# A nanobody against a clostridial MIF, swap by swap

The target was macrophage migration inhibitory factor (MIF) from Clostridia. The site comprised two helical stretches and the loops beside them, mixing hydrophobic side chains, charged residues and exposed backbone. All structures and outcomes here were computed from models of the interface, not measured.

Target sequence: MPYIQISMSEKLDDKKIESLKAMLGEKIALLPGKSEAVLMIQIDDGKTMFFAGEAGKCAMVQVHLYKESPKEAKALFSSEVLKSLSEMADLPIDRIFLNFAEHSEWATRGSLK

Starting nanobody: EVQLVESGGGLVQAGGSLRLFCAASGFNLSNDWIAWLRQAPGKRREWVALINEGGRKFYADSVKDRFTISRDNAKNTVSLQMNSLKPEDTAIYFCARFKEGSPPLWGQGTQVTVSS

Residues are numbered sequentially along each chain, not by an antibody scheme. Each trial modified the working design, the best so far, and was compared with it.

## Trial 1: F58I/F98Y

The binder's Phe58, in CDR2, lay against target Ala29 and Leu30, and its Phe98, in CDR3, against Pro70 and Glu72. Predicted binding by the F58I/F98Y variant trailed that of the working design.

Ile58 kept only Leu30. Tyr98 touched Pro32, Ser69 and Pro70 and hydrogen-bonded to the Glu68 backbone, but both it and the binder's Trp47 lost their packing on Glu72. That lost coverage may have outweighed the gains.

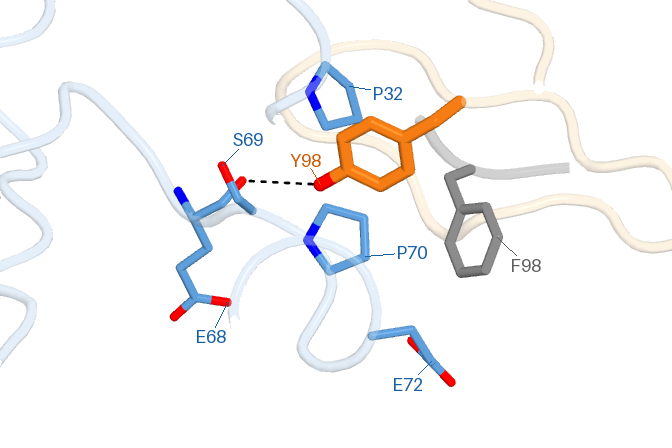
F98Y near target Pro32, Glu68, Pro70 and Glu72, with the old side chain gray, the new one orange and target residues blue. In every panel, a dashed line is a polar contact in that particular model; a bond that most other predictions lack is treated as absent in the text.

## Trial 2: F98N/G101Y

Besides Phe98, this trial replaced the binder's Gly101, whose backbone hydrogen-bonded to that of target Glu68. Bearing F98N/G101Y, the binder was predicted to bind less strongly.

No reliable pose emerged, so neither the lost ring at 98 nor the added bulk at 101 could be singled out.

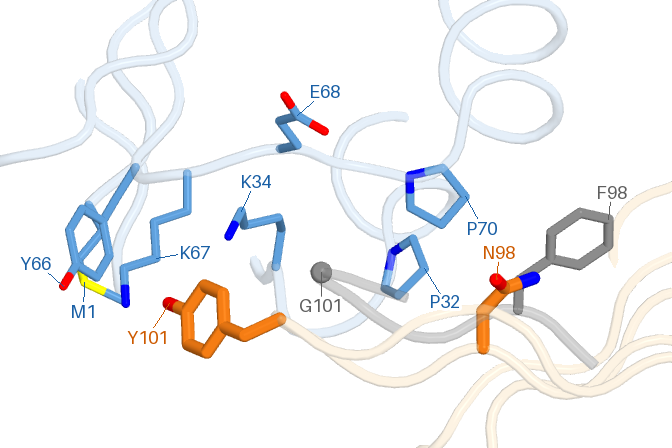
F98N/G101Y near target Tyr66, Lys67, Glu68 and Pro70.

## Trial 3: L50Y

The binder's Leu50, in CDR2, rested on target Leu30. With L50Y in place, the models suggested poorer binding.

The complex could not be placed with confidence. Perhaps tyrosine was too large for this leucine-to-leucine contact.

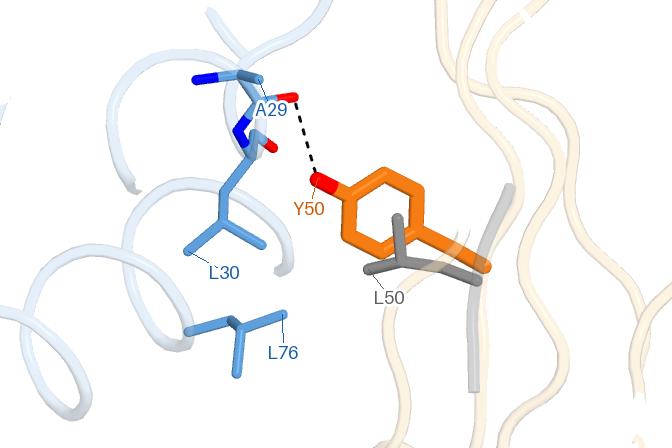
L50Y near target Ala29, Leu30 and Leu76.

## Trial 4: R56Y/P104L

The binder's Arg56, in CDR2, grazed target Gly25, Glu26 and Ala29, while Pro104, in CDR3, brushed Pro70 and Glu72. With R56Y/P104L applied, predicted binding was roughly maintained, and the working design stayed unchanged.

Tyr56 settled on Glu26 and Ala29, Leu104 just reached Glu72, and the binder's Phe58 gained Leu76. However, its Trp33 lost a hydrogen bond to the Ala29 backbone, so gains and losses may have cancelled.

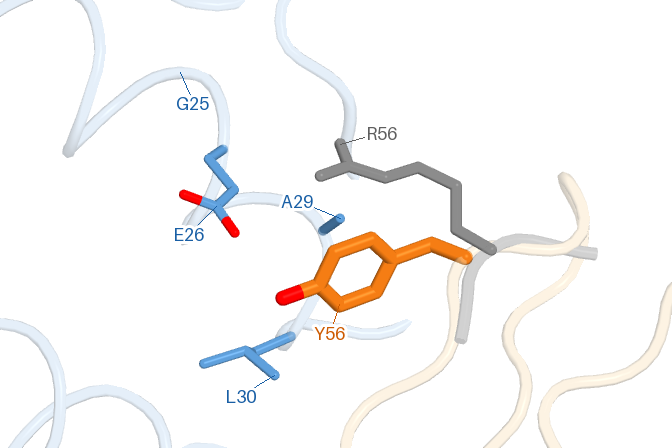
R56Y near target Gly25, Glu26, Ala29 and Leu30.

## Trial 5: F58Y/G101V

The binder's Phe58 still covered target Ala29 and Leu30, and Gly101 paired with the Glu68 backbone. Put simply, F58Y/G101V made the binder stick more tightly in the models, and both swaps were carried forward.

Tyr58 kept the old packing, extended it to Glu26 and hydrogen-bonded to that residue's backbone. Val101 preserved the Glu68 bond while leaning on Lys67. Each added contact without giving any up, so either could have supplied the gain.

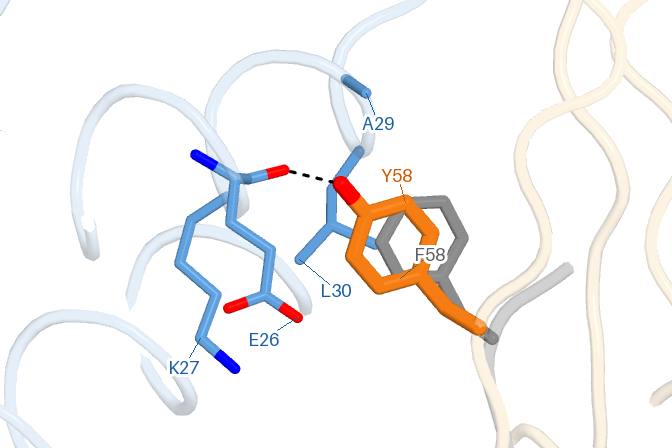
F58Y near target Glu26, Lys27, Ala29 and Leu30.

## Trial 6: W33Y

The binder's Trp33, in CDR1, sat on target Leu30 and Pro32 and hydrogen-bonded to the Ala29 backbone. Computed binding by the W33Y variant surpassed that of the working design, which it replaced.

Tyr33 retained the packing but bonded to the Leu30 backbone instead. The binder's Asn52 took over the Ala29 backbone, and Trp47 gained a bond to that of Glu72. The smaller ring probably let its neighbours seat better.

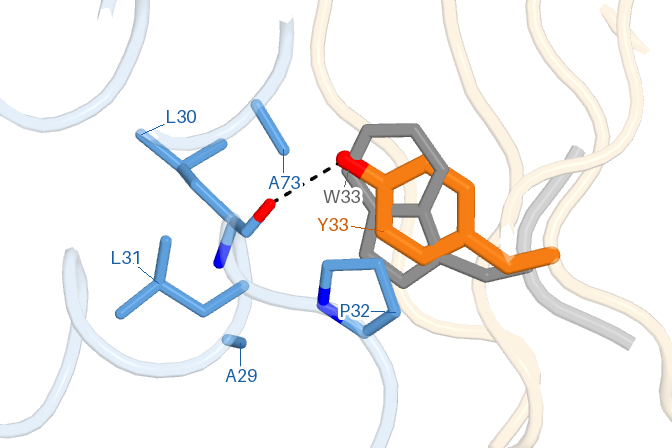
W33Y near target Ala29, Leu30, Pro32 and Ala73.

## Trial 7: N52D

The binder's Asn52, in CDR2, now hydrogen-bonded to the backbone of target Ala29. Bearing N52D, the binder was expected to bind far less strongly.

Asp52 made only glancing contact with Ala29. An amide can donate a hydrogen bond to a backbone carbonyl and a carboxylate cannot, which likely explained the drop.

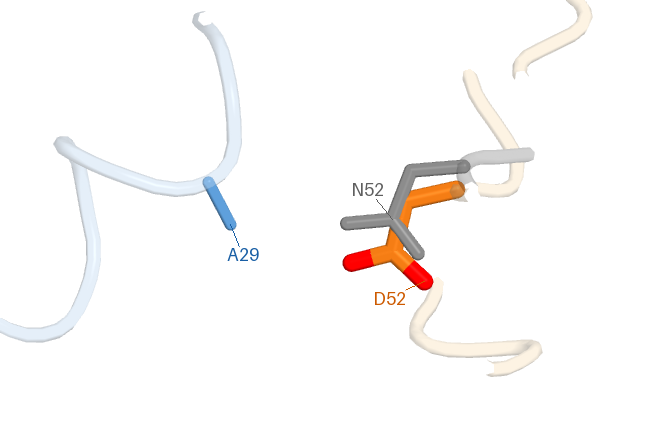
N52D beside target Ala29.

## Trial 8: Y33D/S102E

The binder's Tyr33 covered target Leu30 and Pro32 and bonded to the Leu30 backbone; Ser102, in CDR3, had no consistent partner. With Y33D/S102E in place, modelled binding was much worse.

There was no dependable pose. A charge against that hydrophobic patch was a plausible cause, though Glu102 could also have contributed.

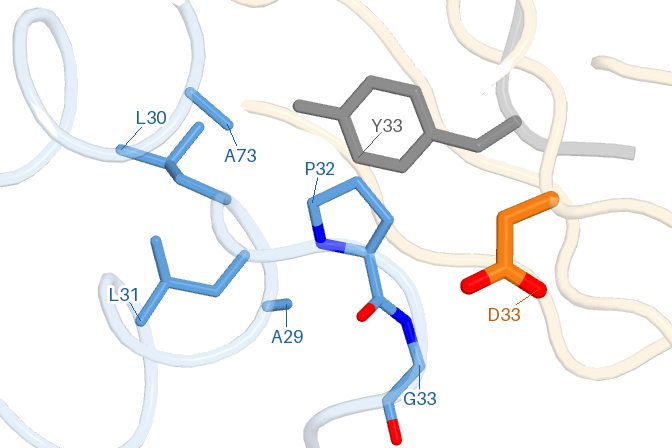
Y33D near target Leu30, Pro32 and Ala73.

## Trial 9: Y33E

Here the binder's Tyr33, on target Leu30 and Pro32, was replaced alone. With Y33E applied, predicted binding was greatly reduced.

Again the pose was uncertain. Glutamate presumably could replace neither the ring's packing nor its hydrogen-bond donor.

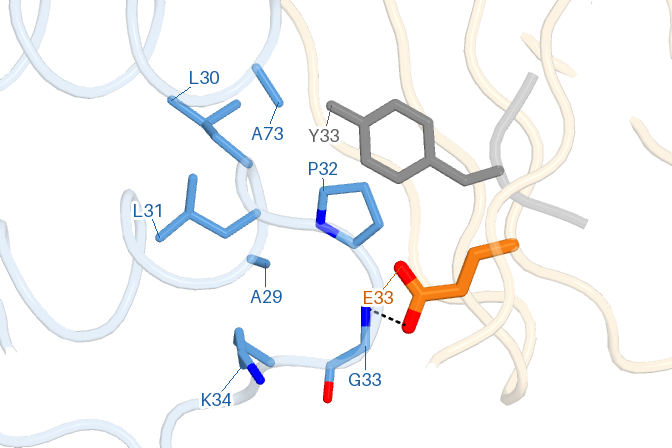
Y33E near target Leu30, Pro32 and Lys34.

## Trial 10: Y33L

Leucine next replaced the binder's Tyr33 at the same target Leu30 and Pro32 patch. Y33L made the modelled binder stick less tightly.

Leu33 kept Pro32 but lost both the packing and the bond to Leu30, which the binder's Leu50 now touched. Hydrophobicity apparently preserved the pose, but could not match an aromatic ring carrying a donor.

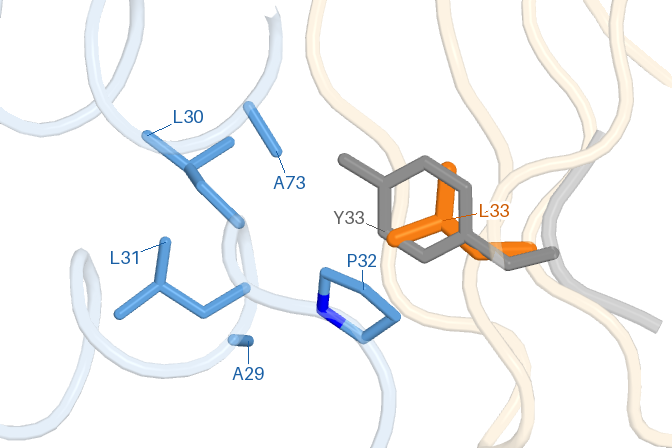
Y33L near target Ala29, Leu30 and Pro32.

## Trial 11: E53Q/G54E

In the binder's CDR2, Glu53 touched target Pro32 and hydrogen-bonded to the Gly33 backbone, while Gly54 made no lasting contact. Predicted binding by the E53Q/G54E variant exceeded that of the working design, and both swaps were kept.

Gln53 lay against Gly33 and bonded to the backbones of Gly33 and Lys34. Glu54 only skimmed Lys34 and Ser35, and the binder's Arg56 settled onto Ala29. An amide, both donor and acceptor, may have suited this exposed backbone, but the swaps were not tested separately.

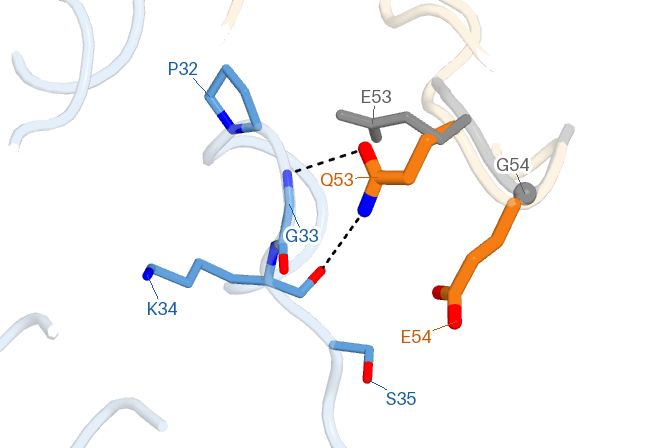
E53Q/G54E near target Pro32, Gly33, Lys34 and Ser35.

## Trial 12: E100Y

The binder's Glu100, in CDR3, formed a salt bridge with target Lys34 and rested against Lys67. Bearing E100Y, the binder was predicted to bind much more weakly.

Tyr100 kept Lys67 but lost the bridge. The binder's Gln53 shifted its packing from Gly33 to Pro32 and lost its Lys34 backbone bond, while Trp47 left Ala73. The charge pair had probably helped hold the wider interface in position.

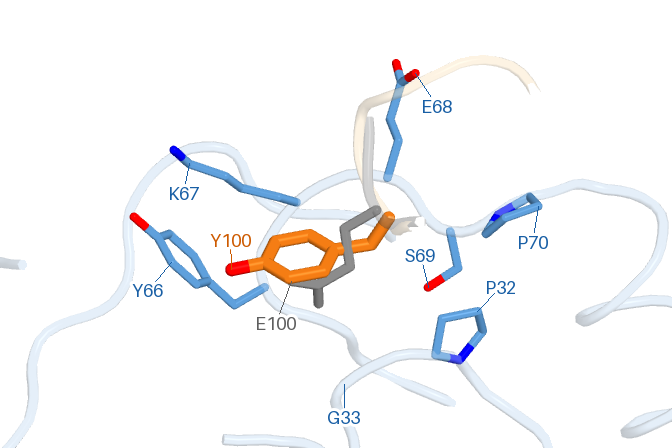
E100Y near target Tyr66, Lys67 and Glu68.

## Trial 13: E100H

This swap again replaced the binder's Glu100, partner of target Lys34 and Lys67. With E100H in place, the prediction was for poorer binding.

His100 hydrogen-bonded to Lys34 and the Tyr66 backbone and packed against Tyr66. The binder's Phe98 gained Pro32, while Arg56 left Ala29. Keeping a polar link to Lys34 may have made this milder than E100Y, without matching the salt bridge.

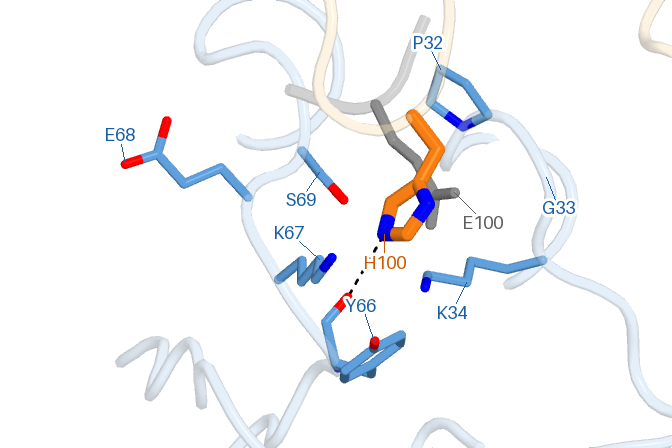
E100H near target Lys34, Tyr66 and Lys67.

## Trial 14: Y33H/V101P

The binder's Tyr33 engaged target Leu30 and Pro32, and Val101 touched Lys67 and paired with the Glu68 backbone. With Y33H/V101P applied, computed binding fell sharply.

No convincing pose was found. Histidine is shorter and more polar than tyrosine, and proline lacks a backbone NH, so either swap could have been responsible.

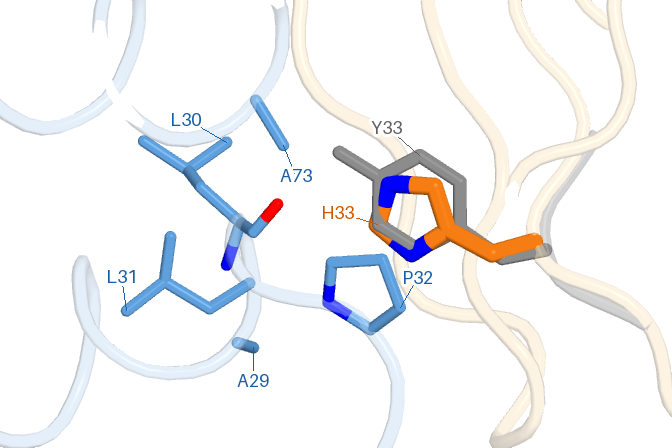
Y33H near target Leu30, Pro32 and Ala73.

## Trial 15: Q53E/F98A

The binder's Gln53 bonded to the backbones of target Gly33 and Lys34, and Phe98 covered Pro70 and Glu72. In the models, Q53E/F98A made the binder stick far less tightly.

The pose was unresolved. Alanine may have left a gap over Pro70, although position 53 lost its amide at the same time.

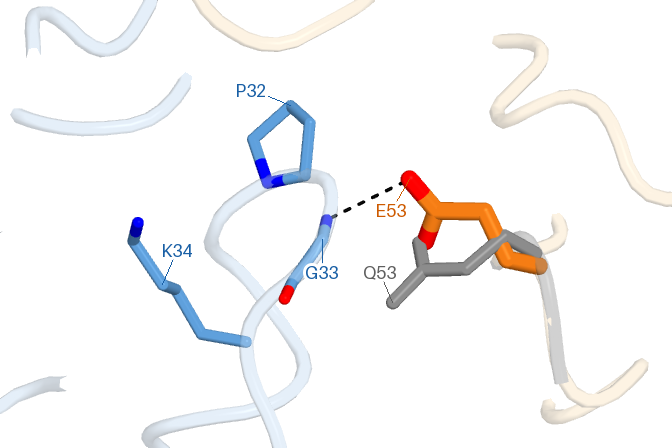
Q53E near target Pro32, Gly33 and Lys34.

## Trial 16: Q53E/F98L

The same binder residues changed again, Gln53 on the target's Gly33 and Lys34, and Phe98 on Pro70 and Glu72. Predicted binding by the Q53E/F98L variant fell short of the working design's.

Glu53 returned to Pro32 and the Gly33 backbone, losing Lys34. Leu98 held Pro70 but not Glu72, and the binder's Trp47 left Ala73. This variant differed from the previous one only at 98, so the milder loss suggested that hydrophobic bulk helped there.

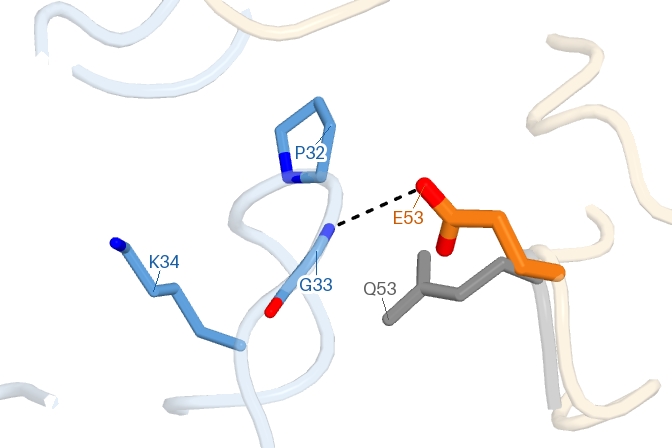
Q53E beside target Pro32, Gly33 and Lys34.

## Trial 17: F98W

This time the binder's Phe98, on target Pro70 and Glu72, changed alone. Bearing F98W, the binder was expected to bind far less strongly.

Trp98 kept those contacts and added Ala73, but the binder's Trp47 lost its bond to the Glu72 backbone. The larger ring may have crowded the site, although the contacts did not fully explain so large a drop.

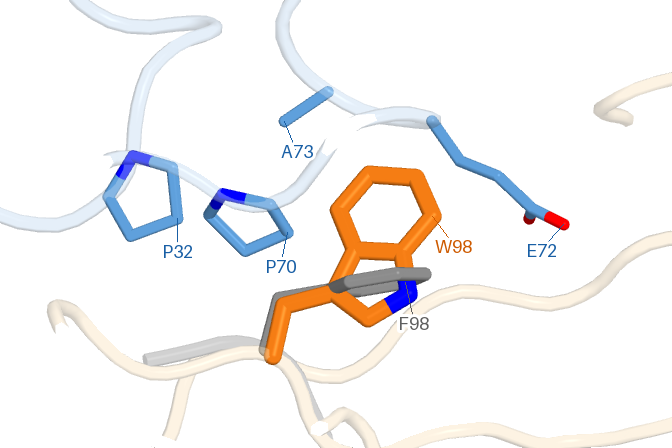
F98W near target Pro32, Pro70, Glu72 and Ala73.

## Trial 18: P104L

The binder's Pro104 only brushed target Glu72. With P104L in place, modelled binding was much worse.

No trustworthy pose remained, which so faint a contact could not explain. Proline may have shaped CDR3, but the same swap had been tolerated alongside R56Y in the starting design, so any such role depended on context.

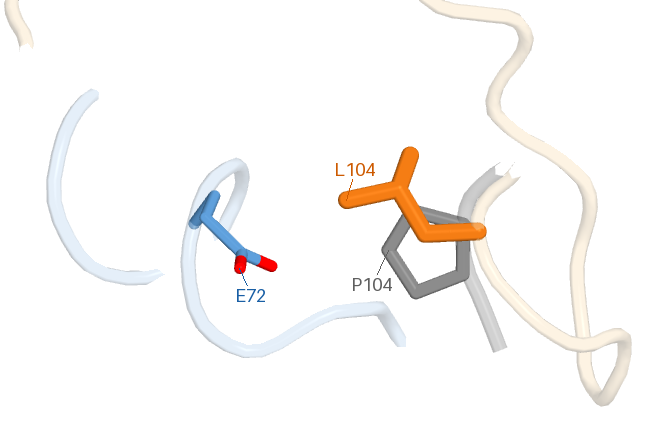
P104L beside target Glu72.

## The final design

The best design was that of trial 11, carrying W33Y/E53Q/G54E/F58Y/G101V. It was predicted to bind far better than the start, with a confidently modelled interface.

Final nanobody: EVQLVESGGGLVQAGGSLRLFCAASGFNLSNDYIAWLRQAPGKRREWVALINQEGRKYYADSVKDRFTISRDNAKNTVSLQMNSLKPEDTAIYFCARFKEVSPPLWGQGTQVTVSS

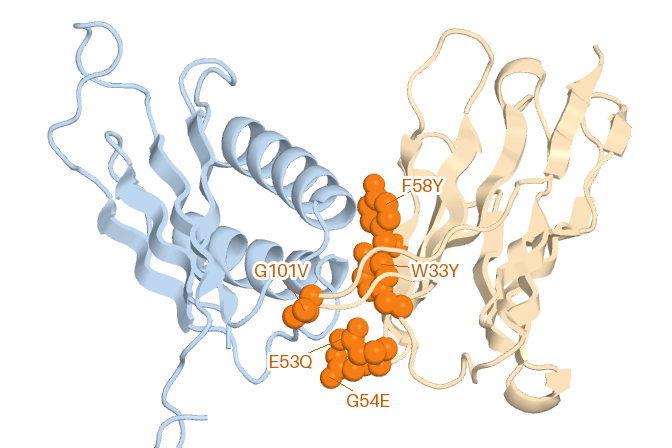
The final complex, with the target pale blue, the binder pale orange and side chains that differ from the start as orange spheres.

## What this target wants

The predictions favored an aromatic ring with a donor at binder position 33, ideally tyrosine, over target Leu30 and Pro32. At 98 they favored phenylalanine over Pro70 and Glu72, with Leu50 and Pro104 left alone. The binder's Tyr58 finally lay on Leu30, Leu76 and Glu80, hydrogen-bonding to the last. Its framework Trp47 covered Glu72, Ala73 and Leu76, and Trp106 touched Glu72; neither was varied.

Around this core, the models favored neutral amides facing target backbone: Asn52 at Ala29, and Gln53, introduced with Glu54, at Gly33 and Lys34. Val101, introduced with Tyr58, preserved the backbone pairing with Glu68. Acids suited places opposite target lysines, with Glu100 bridging to Lys34 and the unvaried Asp61 to Lys83.

The predictions disfavored acids at binder positions 33 and 52, larger rings at 50 and 98, and giving up the negative charge at 100. Extra contact seemed to help only when the existing hydrogen bonds and salt bridges survived or were replaced in kind.